How do you grip a protein surface where acidic side chains lie among aromatic and greasy ones? A binder has to cover nonpolar patches without stranding charges away from water. That is the problem a DUF4178 domain-containing protein from Chloroflexota poses for a 63-residue minibinder.

Target sequence: MSLKNRLLGRKNRTAQWQKEPALPLVVDLDKHALCGVSIGGHIDQLSGLGPSENIYNDSGIYYYLKQGFYLIADNDLLETLIFRLLPDEDSRPFTGLWRYQGRNLSISEQTTPKDMRWACGDPYHEFVEDETEILWFYEFPGVEWQVSWRADGLLESVEIGIPELAYPEARALYGVKNPWPF

Starting binder: MIEKILANLDKFLELLSKQSKITRRSFYKALKKEFGFKSSEISNRDFKYFFEQYRIYLRRKRK

All structures and outcomes here are computed rather than measured, with each effect judged by comparing modelled interfaces. Each variant builds on the best design so far.

What happens when the binder takes S26H and I56Y together?

Prediction: Predicted affinity falls sharply. Binder Ser26 only grazes target Glu129, while Ile56, in the binder's third helix, nestles against target Ile61 and Ile72. Tyrosine may be too bulky there, but the variant cannot be placed reliably, and either mutation could be responsible.

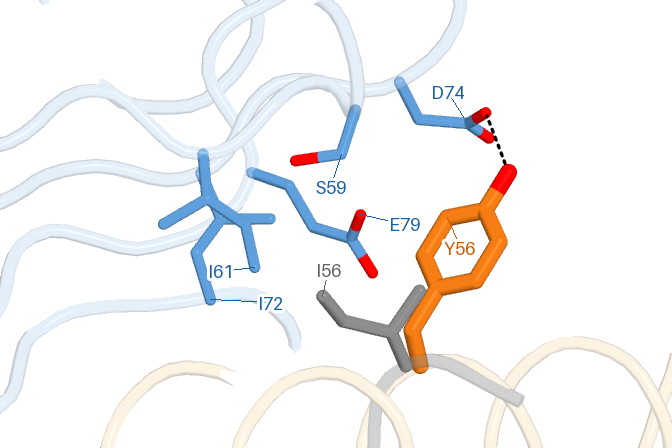
I56Y with target Ile61 and Ile72, showing the old side chain in gray, the new in orange and target residues in blue. Here and below, any dashes link polar atoms that lie close in one sampled model; the text counts only contacts that most of the models share.

What does K21A do in a binder loop?

Prediction: It lowers predicted affinity. Lys21 brushes target Phe127 and Leu173, whereas alanine makes no lasting contact. Such faint contacts do not really explain the drop.

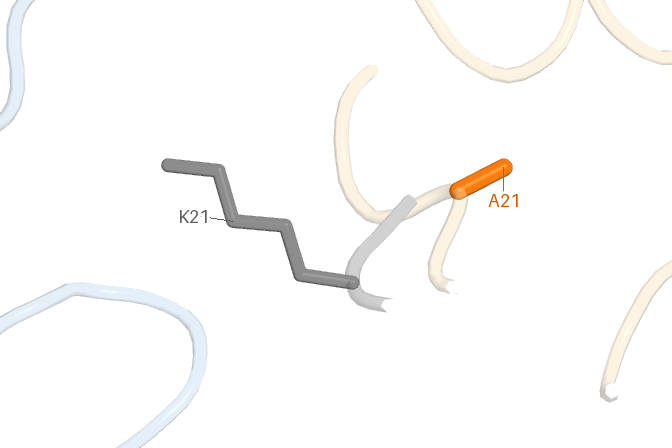
K21A, with the old binder laid onto the new pose and no target residue near enough to draw.

How does Q53A fare in the third helix?

Prediction: Modelled affinity falls. Gln53 hydrogen-bonds to target Ser59, while alanine just reaches target Ile61. The shorter side chain seems to cost more than binder Arg45 and Tyr49 recover through new contacts with target Tyr63.

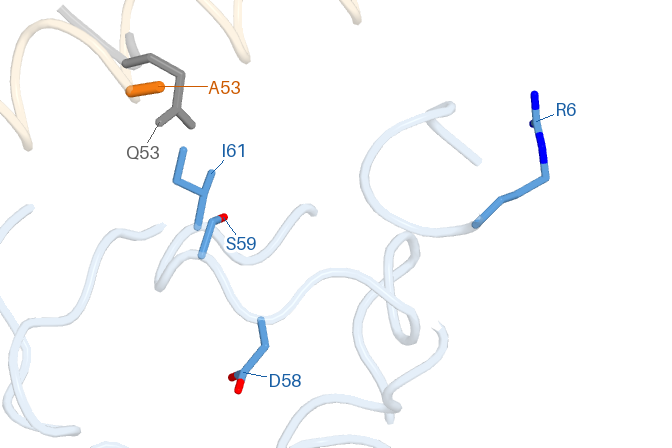
Q53A with target Asp58, Ser59 and Ile61.

What about L9R in the first helix?

Prediction: Expected affinity falls. Leu9 skims target Arg6, and the new arginine forms a salt bridge with target Asp58. That apparent gain leaves the result unexplained, though leucine may help hold the binder's own helices together.

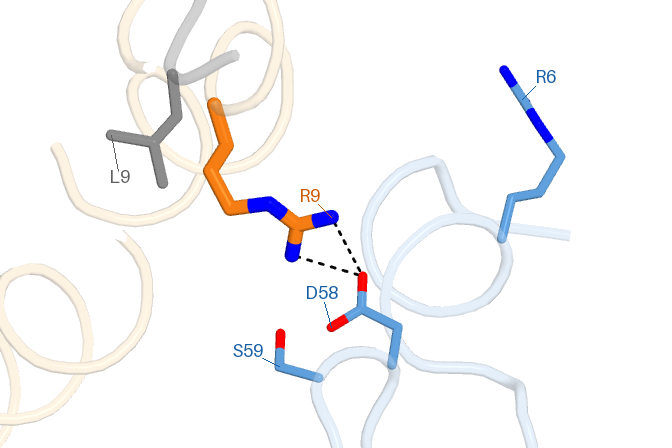
L9R with target Arg6, Asp58 and Ser59.

What comes of pairing L6I with Q53D?

Prediction: There is a steep fall in predicted affinity. Beforehand, binder Leu6 rests on target Leu3 and Gln53 bonds to target Ser59; afterwards, no dependable pose emerges. Aspartate might repel target Asp58, but its effect cannot be separated from that of L6I.

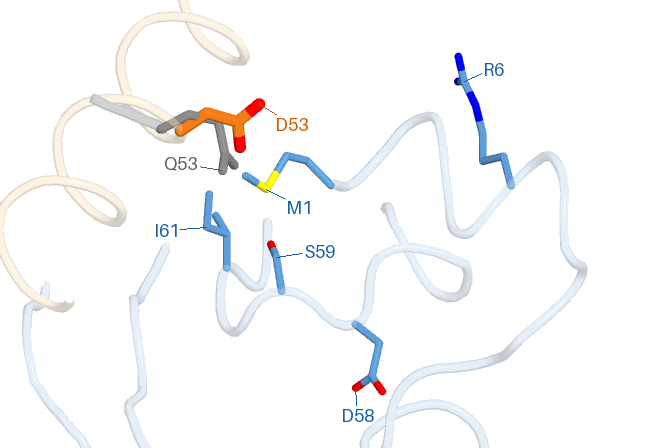
Q53D with target Arg6, Asp58, Ser59 and Ile61.

How does the binder respond to L9F plus R55F?

Prediction: Computed affinity falls a long way. Leu9 has little contact to lose, but Arg55 forms salt bridges with target Glu159 and Glu164, which phenylalanine cannot. That is a plausible cause, though the mutations come together and the new pose is uncertain.

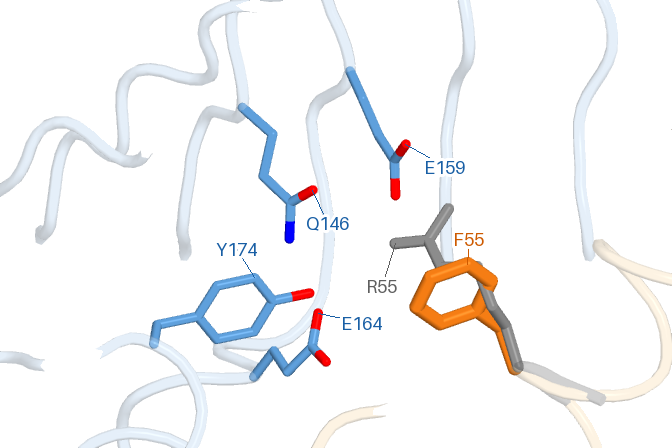
R55F laid onto the earlier pose, with target Glu159 and Glu164.

What if the binder's loop takes K21P and I22T?

Prediction: Predicted affinity rises, and both mutations are carried forward. Where Ile22 only grazes target Leu173, threonine settles against target Phe127, Leu173 and Tyr174, with a hydrogen bond to Glu129 and a backbone hydrogen bond to Tyr174. Pro21 gives up lysine's faint contacts but may stiffen the loop, so the credit belongs to the pair.

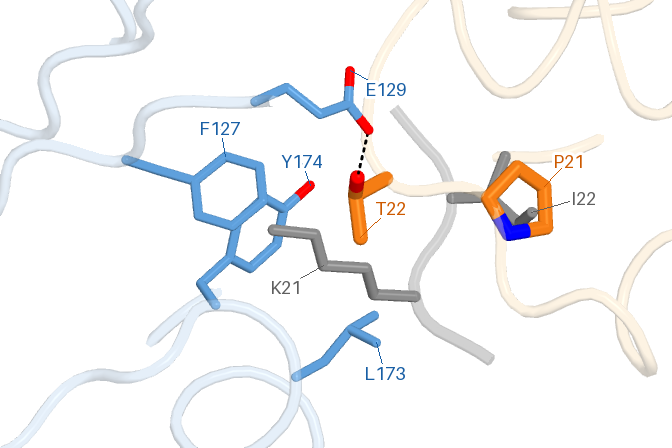
K21P and I22T with target Phe127, Glu129, Leu173 and Tyr174, the old binder laid onto the new pose.

What does K48L do in the third helix?

Prediction: Modelled affinity rises, making this the best design so far. Lys48 lies against target Leu65 and pairs with Asp88 and Asp90; leucine instead leans on target Tyr70 and Arg84. Exposed salt bridges often earn little because water competes for them, so nonpolar packing may be worth more here.

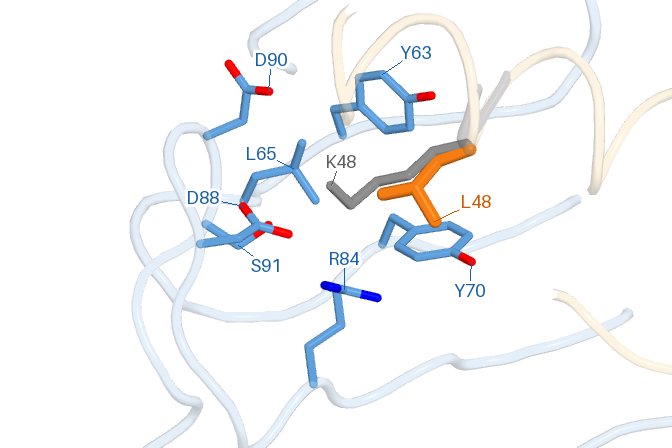
K48L with target Leu65, Tyr70, Arg84, Asp88 and Asp90.

Back in the loop, what is the effect of T22L?

Prediction: Predicted affinity holds about level, and Thr22 stays. Leucine loses threonine's hydrogen bonds and merely brushes target Leu173. Its neighbors may compensate, as binder Pro21, Thr23 and Arg25 gain contacts with target Glu169, Leu173 and Glu129, respectively.

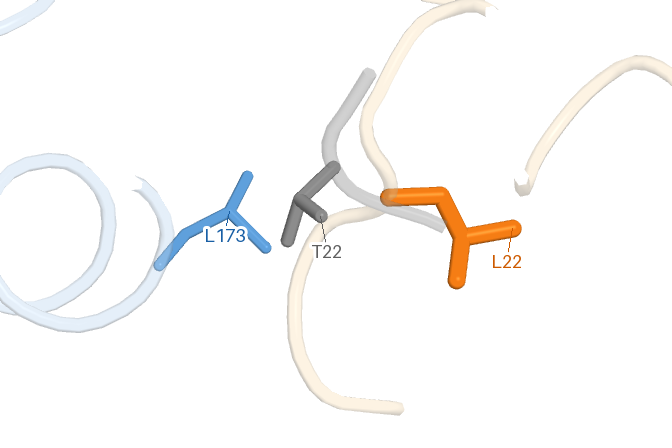
T22L with target Leu173, the old binder laid onto the new pose.

How do E3D and R24Q fare together?

Prediction: Expected affinity falls heavily. Binder Glu3 has no stable target contact, and Arg24 sits near the like charge of target Arg84. Removing that repulsion would seem helpful, so these contacts do not explain the loss, and the variant has no trustworthy pose to inspect.

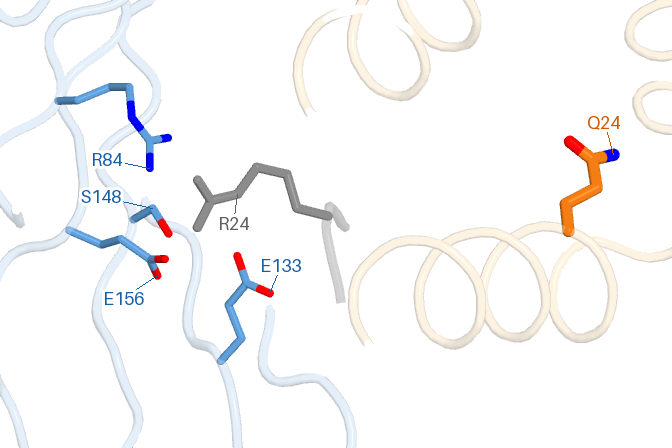
R24Q laid onto the earlier pose, with target Arg84, Glu133 and Glu156.

What follows from Q53G?

Prediction: The result is a fall in predicted affinity. In the best design so far, Gln53 rests against target Ile61, which glycine hardly reaches. Lost reach is a likely reason, as with alanine, and glycine may also loosen the helix.

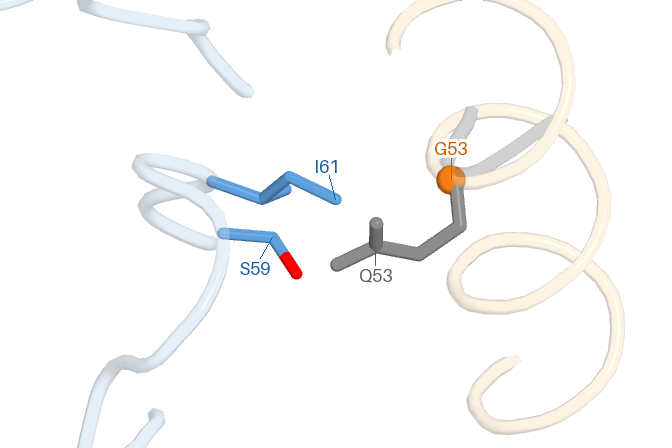
Q53G with target Ser59 and Ile61.

And K63P, at the binder's C-terminus?

Prediction: Computed affinity is essentially unchanged, and the mutation is not kept. Lys63 only skims target Asp74 at this stage, and proline finds no steady partner. Binder Arg62 also loses contact with target Glu169, suggesting that this tip contributes little.

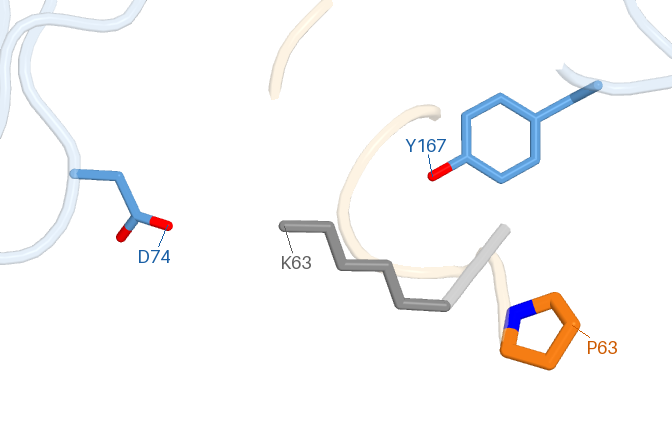
K63P with target Asp74 and Tyr167.

What happens when R59K and R60K exchange arginines for lysines?

Prediction: Modelled affinity stays about the same, so the arginines remain. Arg59 lies against target Ile162 and pairs with Glu79 and Glu164, while Arg60 pairs with target Asp74 and Glu79. The variant sits differently, with Lys59 hydrogen-bonding to the backbone of target Asp58 and Lys60 unengaged, so the tie does not show that lysine does the same job.

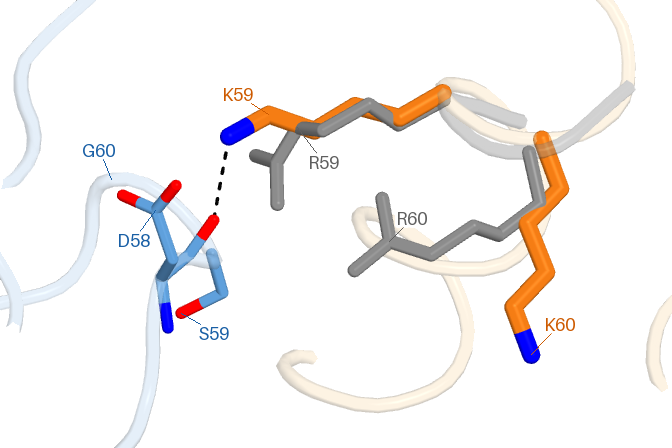
R59K and R60K with target Asp58, Ser59 and Gly60, the old binder laid onto the new pose.

What about the threonine pair Q53T and R59T?

Prediction: Predicted affinity falls sharply. Thr53 barely reaches target Ile61, where glutamine rests. Thr59 only grazes target Glu79, losing arginine's salt bridges and its contact with target Ile162. Threonine may be too short at either position, and its branched shape suits helices poorly.

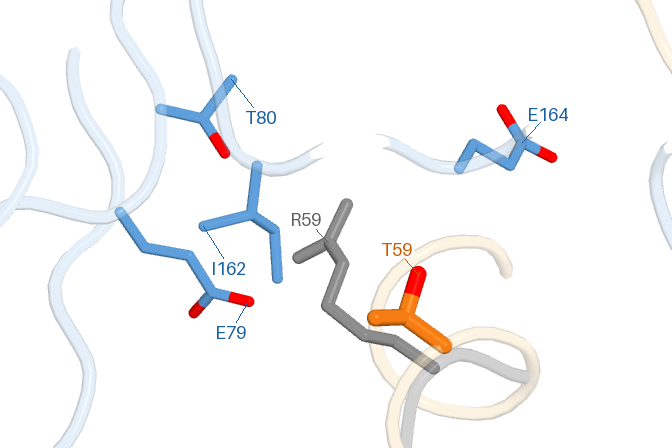
R59T with target Glu79, Thr80, Ile162 and Glu164.

What does combining T22L with Q53K do?

Prediction: Expected affinity rises, and both mutations are kept. Lys53 trades glutamine's packing against target Ile61 for a salt bridge with Asp58, while Leu22 again gives up threonine's hydrogen bonds and brushes target Leu173. Since T22L alone changes little, lysine probably drives the gain, although it is never tested alone and the pose shifts.

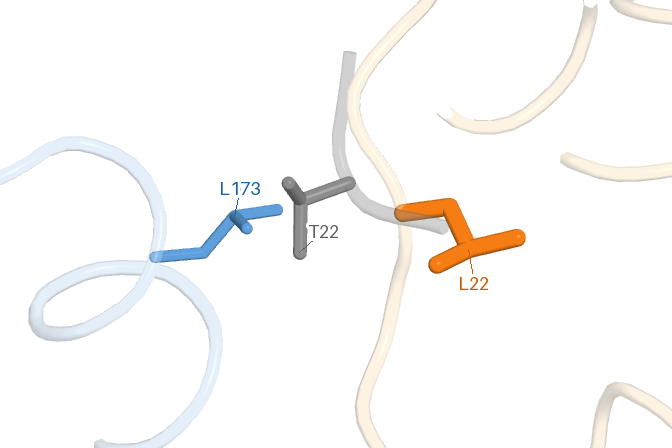
T22L beside target Leu173, with the old binder overlaid on the new pose.

This last variant is the best overall. It carries K21P, I22L, K48L and Q53K, and its predicted affinity is far above the starting binder's, with a confidently modelled interface.

Final binder: MIEKILANLDKFLELLSKQSPLTRRSFYKALKKEFGFKSSEISNRDFLYFFEKYRIYLRRKRK

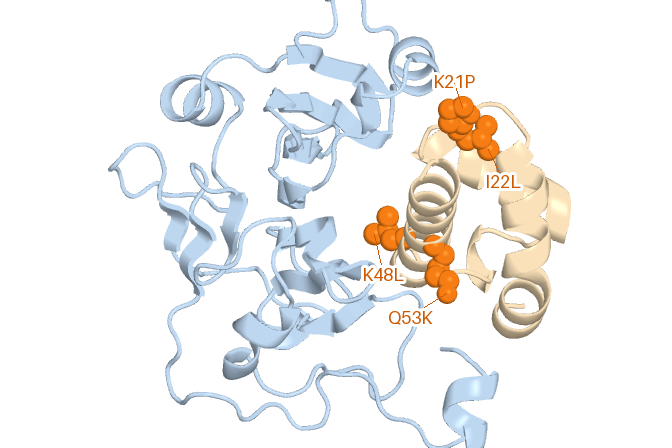
The final complex, with the target pale blue, the binder pale orange and side chains that differ from the start as orange spheres.

So what does this target want? The predictions favor a third helix with long, positive side chains facing the target's acids: binder Lys53 to Asp58, Arg55 to Glu159, Arg59 to Glu79, and Arg60 to Asp74 and Glu79. Among these, binder Ile56 covers target Ile61 and Ile72, binder Tyr49 lies over target Asp58, Ile61 and Tyr63, and binder Glu52 hydrogen-bonds to target Tyr70. Positive charge is not favored everywhere, as leucine beats lysine at binder position 48 and arginine at 9.

A second foothold comes from the binder's loop and second helix. In the final model, Pro21 meets target Glu169 and Leu173, Thr23 meets target Phe127 and Glu129, and Arg24 pairs with target Glu133 and Glu156. Binder position 22 accepts threonine or leucine.

The predictions argue against short side chains at binder position 53. Less certainly, because these mutations come only in pairs, they also discourage an acid at 53, tyrosine at 56, and neutral replacements for the arginines at 24, 55 and 59.